Interviewer: The target is endoribonuclease YbeY from Gammaproteobacteria: MNNIEIQAVFESAGQPDQQQIQLWVDTALDDYGQDTEIVVRIVDEQESAELNEQYRHKSGPTNILSFPVDVPEGIELDLLGDLVICAPVVEKEALEQDKLLAHHWAHIIVHGVLHLLGYDHIDDDEAELMENKEIAILNKLHINNPYTEVNDK

The starting nanobody, numbered sequentially along its chain, is: QLQLVESGGGLVQPGGSLRLSCEASGFTFRLSFMGWYRQAPGKQRELVAFINMGGTANYADSVKGRFTISRDNAKNTVYLQMNSLRPEDTAIYYCAKYEYRPTRGGLGSEPYWGKGTPVTVSS

In silico complex, binder last:
Amino acid sequence: MNNIEIQAVFESAGQPDQQQIQLWVDTALDDYGQDTEIVVRIVDEQESAELNEQYRHKSGPTNILSFPVDVPEGIELDLLGDLVICAPVVEKEALEQDKLLAHHWAHIIVHGVLHLLGYDHIDDDEAELMENKEIAILNKLHINNPYTEVNDK
Amino acid sequence: QLQLVESGGGLVQPGGSLRLSCEASGFTFRLSFMGWYRQAPGKQRELVAFINMGGTANYADSVKGRFTISRDNAKNTVYLQMNSLRPEDTAIYYCAKYEYRPTRGGLGSEPYWGKGTPVTVSS
């Protein structure tokens, strides 16, 4: 079982609980082959924007920032990295995209875990690989493909 | 100007304790990921301890239970409390500020380094 530390600096009624986050992360790491540690920090728009500017050099908040830990070869560290998630942005996106809030949270967390594993979406081939992995993981969670253009709910 | 200034190193007997300090400036410290590394003569620099912005700590196996990393955001300082010191802990200890490089790995791949503070554990 993976060790997940939740730092809820910001709280809202629609946020997932420990058990939901554990399930989503464990499902995303099913093929990883070893137990690891992840920190999930839930923040407001102000902290998200500060981090986005400091680390991405972009203005404004974003839904998630992923901070993978990269250690030198031959050194073992149990920590995979930190996910910093802006709950207000996730909630706004779910409403705007007509998605169930829990399903959007699940997608955002799965997306962040894949980034911690080294997946990326800089070019079209990488994006397709990462999206296909997200779809497969979410299917195990009984969540529809989030990349379909029409998600009637 | 980004600066990391380590202090607190010195000579100590086996079984002793030291507390290292790293004063930071030139960046928003409370949003930083910080770490301590060490390098013994003739060896590669290795991770000792890591602390995220929320204060969650991780340790190399060789120091778990003996060393504690902590941070004080009001003083822009990260600490390493080293207890039960052994001769194999002898090294130059470096404070590190982690940088983020989305296309070249994660935190830790190219940190900004302090100048280091030497620690000698010897009778």

Designer: Every structure and binding effect here is computed rather than measured.

Interviewer: What happens with N to H at position 52 and T to E at position 56?

Designer: Predicted affinity is about unchanged, so the start remains the running best. H52 keeps the hydrogen bond to target D82 and adds packing on target V39 and L79. E56 loses hydrogen bonds to target E5 and Q7 and brings its negative charge near target E5 and E37. The effects may cancel.

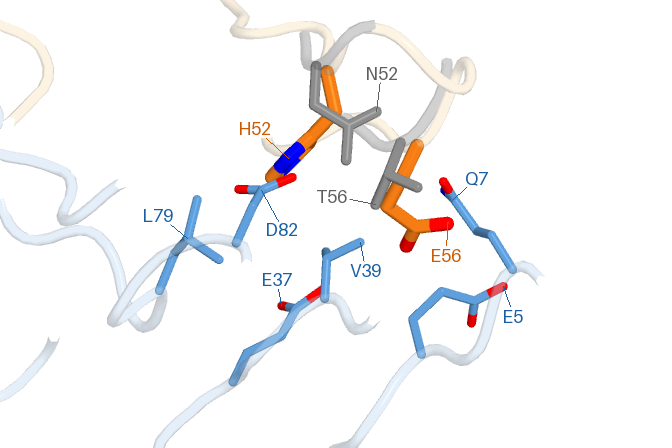
Swaps at 52 and 56 beside target E5, E37 and D82, with old side chains gray, new ones orange and target residues blue. Throughout, dashed lines are the polar contacts of just the one model drawn; some don't hold up in repeat predictions, and the text doesn't count them.

Interviewer: And L to T at position 31, with F to I at position 33?

Designer: Predicted affinity falls sharply, and no reliable complex emerges. In CDR1, L31 lies against target E50, L51 and Q54, and F33 against target Y55, F67 and D82. Smaller, beta-branched replacements may fill those spaces poorly.

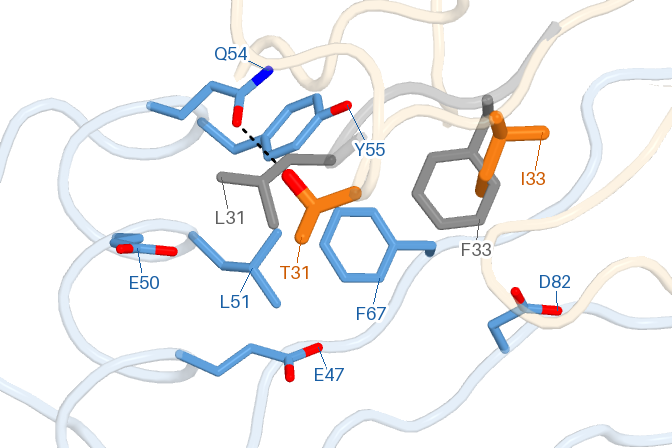
Swaps at 31 and 33 near target L51, Y55 and F67.

Interviewer: What about G to S at position 54 and T to K at position 56?

Designer: This mutant is predicted to bind worse. S54 gains hydrogen bonds to target Q7 and R41, and K56 forms a salt bridge with target E5. Losing threonine's hydrogen bonds, and binder F33's packing against target Y55, may outweigh that.

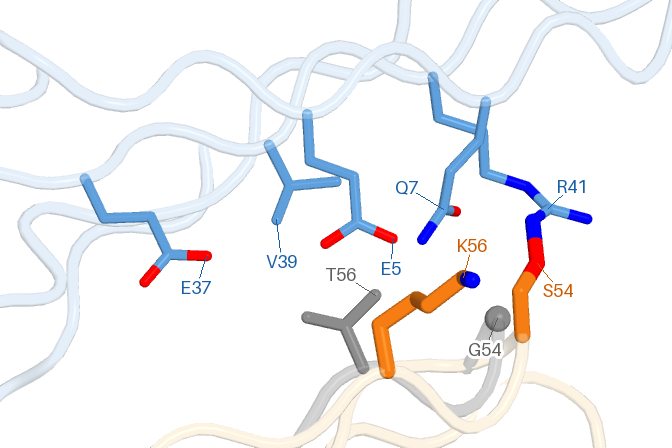
Swaps at 54 and 56 near target E5, Q7 and R41.

Interviewer: M to D at position 53, with T to S at position 56?

Designer: Predicted affinity falls steeply, leaving the binder's placement uncertain. M53 rests on target R41 and L51, where a short, charged aspartate may fit badly. Serine also lacks threonine's methyl group, so either swap could contribute.

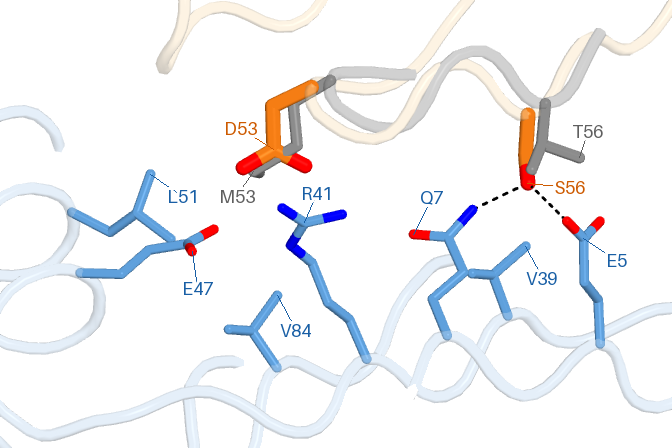
Swaps at 53 and 56 near target V39, R41 and L51.

Interviewer: How about M to Y at position 53 and G to T at position 108?

Designer: Predicted affinity rises sharply, and both swaps enter the running best. Y53 keeps methionine's contacts, adds packing on target E47 and V84, and hydrogen bonds to target R41 and E47. A ring tipped with a hydroxyl seems suited to this partly greasy, partly charged patch. T108 only grazes target P68, though neither swap is tested alone.

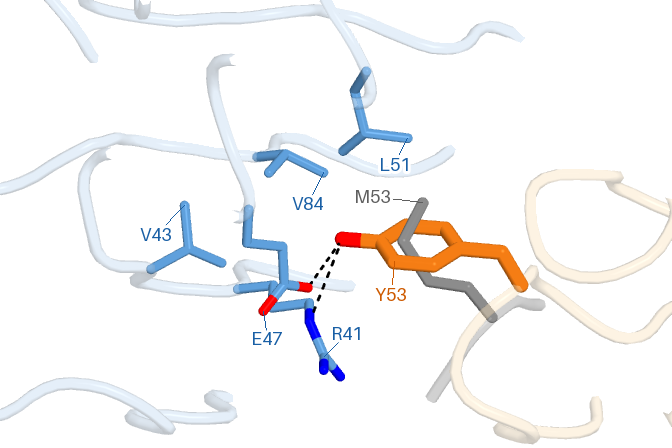
The swap at 53 near target R41, E47, L51 and V84.

Interviewer: Take R to Y at position 30, F to Y at position 50, N to H at position 52 and P to W at position 102.

Designer: That mutant is predicted to bind far worse. R30's salt bridge to target E50 disappears, as does N52's hydrogen bond to target D82. Y50 bonds to that aspartate instead and W102 meets target R56, apparently without compensating.

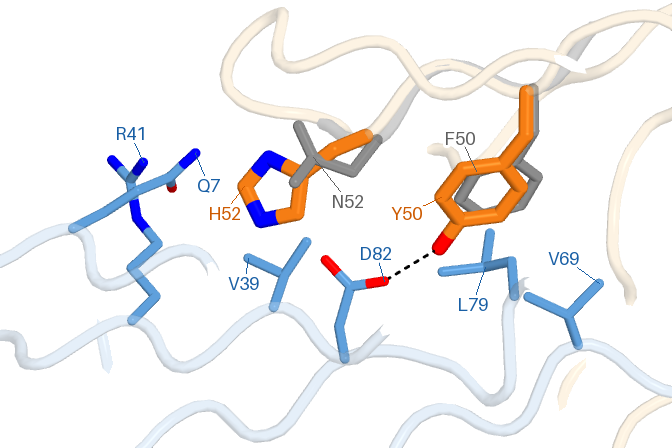
Swaps at 50 and 52 near target V69, L79 and D82.

Interviewer: L to D at position 31, plus L to I at position 107?

Designer: There is a large fall in predicted affinity, with no dependable arrangement. In the running best, L31 lies on target Q54, and L107 on target Y55 and F67. Aspartate may be repelled by nearby target E50, and isoleucine's branching may disturb packing.

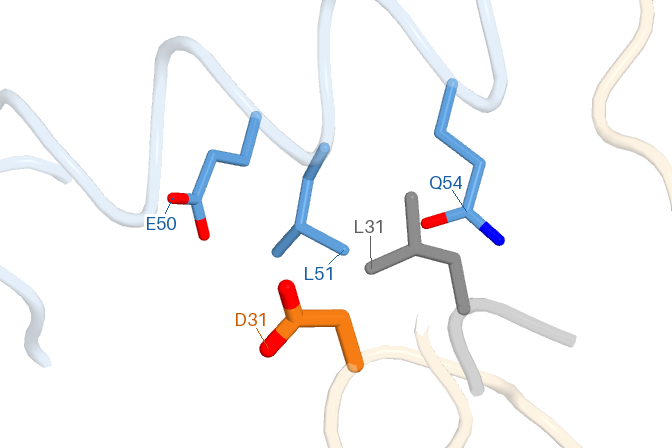
The swap at 31 near target E50, L51 and Q54.

Interviewer: What of A to T at position 57, T to S at position 108, S to P at position 109 and P to K at position 111?

Designer: This mutant is predicted to bind better and becomes the running best. K111 forms a salt bridge with target D70, which proline hardly reached. P109 replaces hydrogen bonds to the backbone of target P68 and D70 with packing, perhaps stiffening CDR3. Binder T103 and R104 gain backbone hydrogen bonds to target R56, while T57 and S108 make no lasting contact.

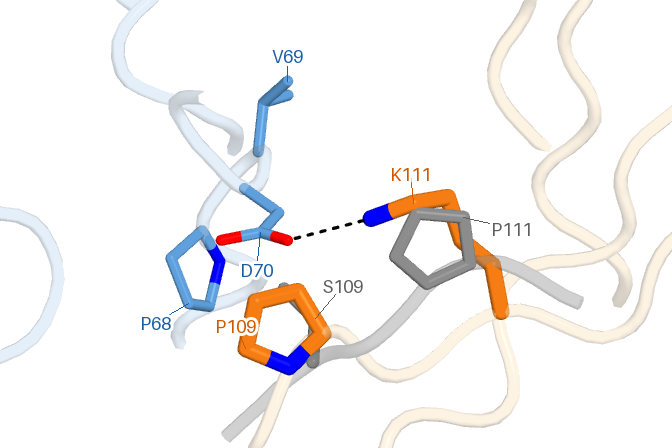
Swaps at 109 and 111 near target P68 and D70.

Interviewer: Now F to I at position 33, T to S at position 56, T to Q at position 103 and G to I at position 106?

Designer: Predicted affinity falls a long way, and the modelled complex is too uncertain to read. F33's aromatic packing is removed again. Binder T103 and G106 normally hydrogen bond to target R56 and D120, and bulkier residues may distort that loop.

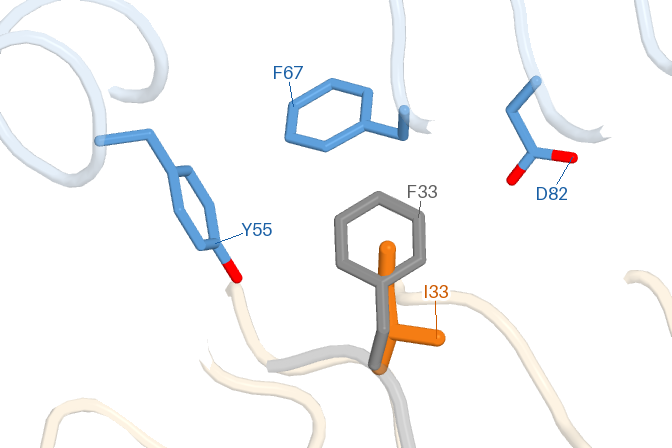
The swap at 33 near target Y55, F67 and D82.

Interviewer: And Y to R at position 100, with T to S at position 103?

Designer: It is predicted to bind much worse. R100 loses tyrosine's contacts with target F67 and P68 and puts positive charge beside target R56. S103 drops threonine's hydrogen bonds, and binder R104 and G105 lose backbone bonds, suggesting a loosened loop.

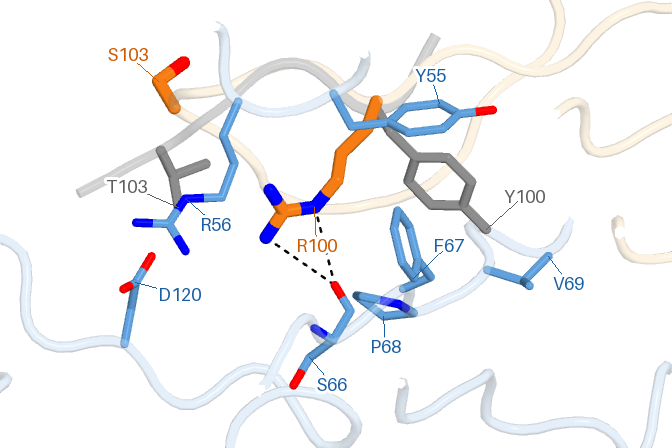
Swaps at 100 and 103 near target R56, F67 and D120.

Interviewer: Consider R to S at position 30, Y to M at position 53, N to K at position 58 and P to T at position 109.

Designer: Predicted affinity falls greatly. The salt bridge to target E50, Y53's hydrogen bonds and P109's packing on target P68 all go. K58 turns a hydrogen bond with target E37 into a salt bridge, seemingly too little in return.

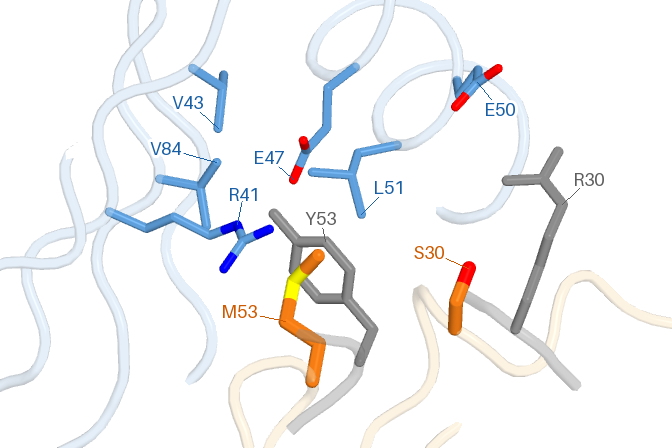
Swaps at 30 and 53 near target R41, E47 and E50.

Interviewer: What about F to Y at position 33, Y to M at position 53, T to G at position 56 and N to K at position 58?

Designer: This combination is predicted to bind far worse. Y33 hydrogen bonds to target D82 but leaves target Y55, M53 holds only target L51, and G56 loses target Q7. K58 again pairs with target E37, but the losses probably dominate.

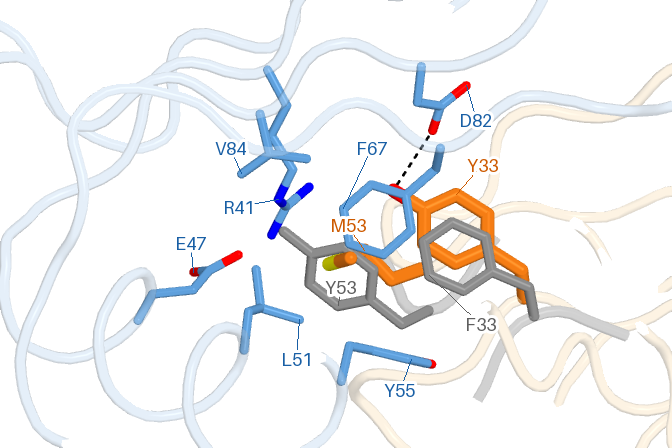
Swaps at 33 and 53 near target L51, Y55 and D82.

Interviewer: R to I at position 101, with L to F at position 107?

Designer: Predicted affinity holds roughly level, and the running best stays. Neither residue at 101 steadily engages the target. F107 keeps target Y55 and F67 and adds target R56 and L65, so extra contacts need not bring a gain.

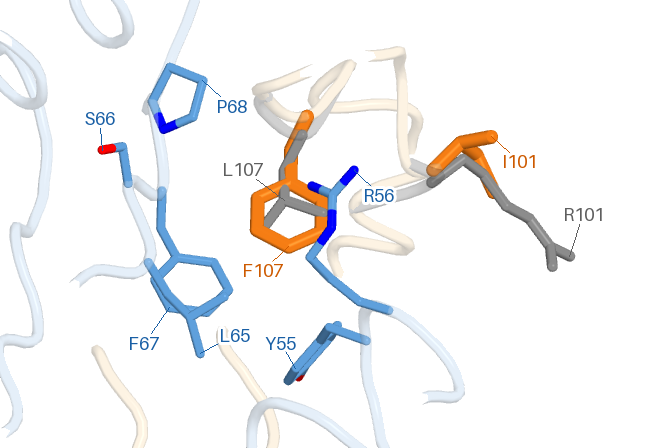
Swaps at 101 and 107 near target Y55, R56, L65 and F67.

Interviewer: N to F at position 58, with K to P at position 111?

Designer: Predicted affinity falls. F58 exchanges the hydrogen bond to target E37 for packing, and P111 gives up the salt bridge to target D70. Binder L31, F33 and Y100 also shed contacts.

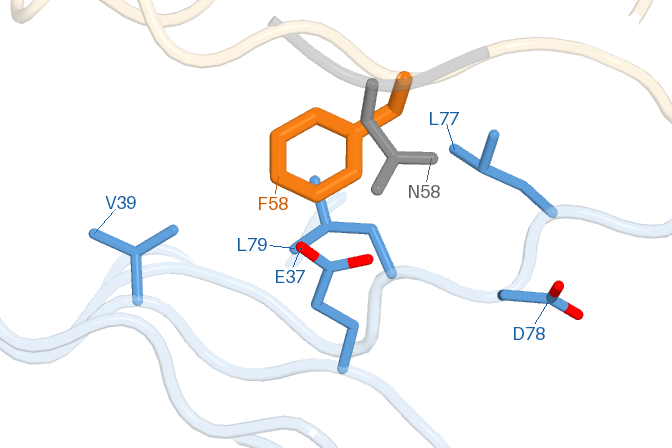
The swap at 58 near target E37, V39 and L79.

Interviewer: And N to F at position 58, with K to L at position 111?

Designer: It is predicted to bind about as well as the running best, which stays. F58 again lies against target E37 and L79, while L111 trades the salt bridge for hydrophobic contact with target V71. Only position 111 differs from the previous mutant, so leucine is favored over proline here, perhaps because it still touches the target.

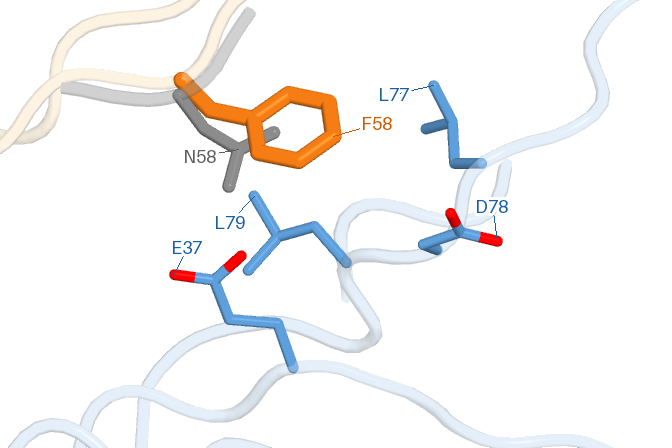
The swap at 58 near target E37 and L79.

Interviewer: How about Y to W at position 100 and R to S at position 104?

Designer: The mutant is predicted to bind worse. W100 preserves tyrosine's contacts, but S104 loses arginine's salt bridge to target D124 and packing on target H121 and D123. That suggests length and charge matter at 104, though tryptophan may carry its own cost.

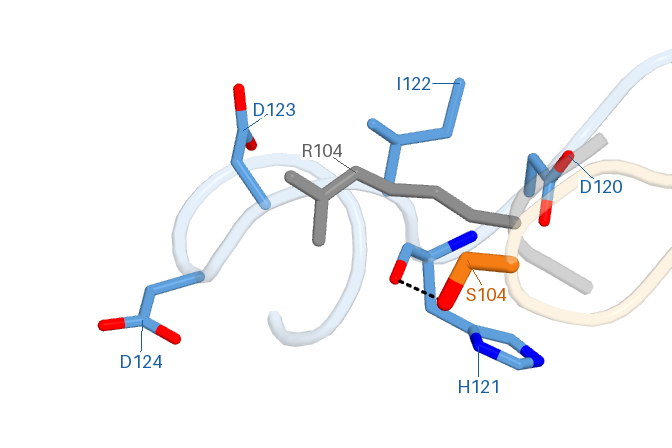
The swap at 104 near target H121, I122, D123 and D124.

Interviewer: What of Y to M at position 53, E to G at position 99, Y to F at position 100 and T to V at position 103?

Designer: Predicted affinity falls. E99 hardly contacts the target, but each other swap removes a hydroxyl. M53 loses hydrogen bonds to target R41 and E47, F100 to the backbone of target P68, and V103 to target R56 and D120. Neighboring CDR3 backbone bonds go too.

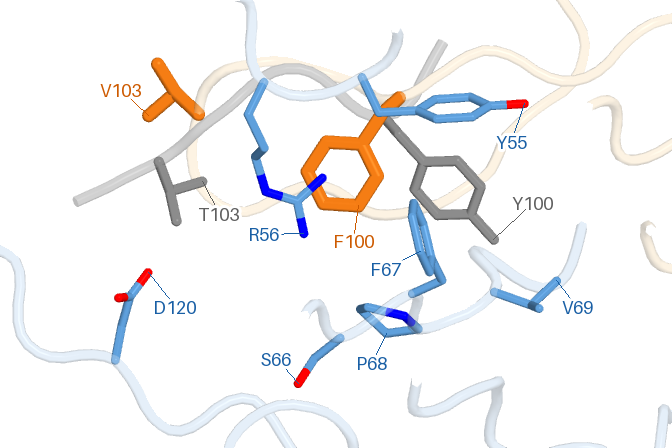
Swaps at 100 and 103 near target R56, P68 and D120.

Interviewer: Which design is best overall?

Designer: The one carrying Y53, T57, S108, P109 and K111, predicted to bind far better than the start: QLQLVESGGGLVQPGGSLRLSCEASGFTFRLSFMGWYRQAPGKQRELVAFINYGGTTNYADSVKGRFTISRDNAKNTVYLQMNSLRPEDTAIYYCAKYEYRPTRGGLSPEKYWGKGTPVTVSS

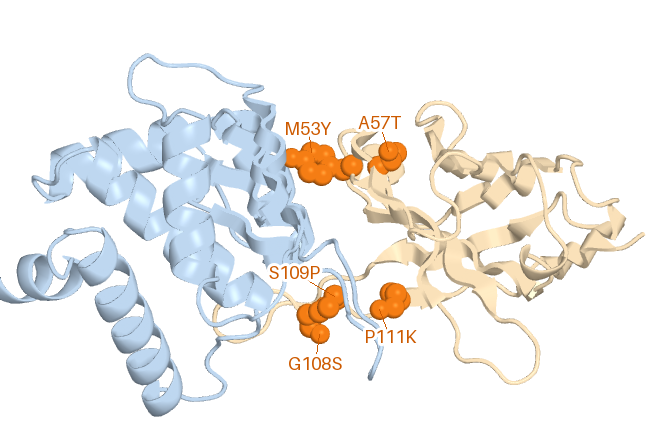
The whole complex, with the target pale blue, the binder pale orange and side chains differing from the start as orange spheres.

Interviewer: So what does this target want from a binder?

Designer: The swaps come in groups, so individual roles are mostly inferred. The predictions favor hydrophobic packing from binder L31, F33, Y100 and L107 around target Y55 and F67, and tyrosine at 53 to both pack and hydrogen bond. They favor positive residues at 30, 104 and 111, facing target E50, D124 and D70, although leucine can serve at 111. Binder N52, T56 and N58 supply hydrogen bonds to the target's strands, while T103, G105 and G106 hold CDR3 against target D120.

They disfavor mutants with aspartate at 31 or 53, isoleucine at 33, arginine at 100 or proline at 111, and those that gain one contact while giving up several.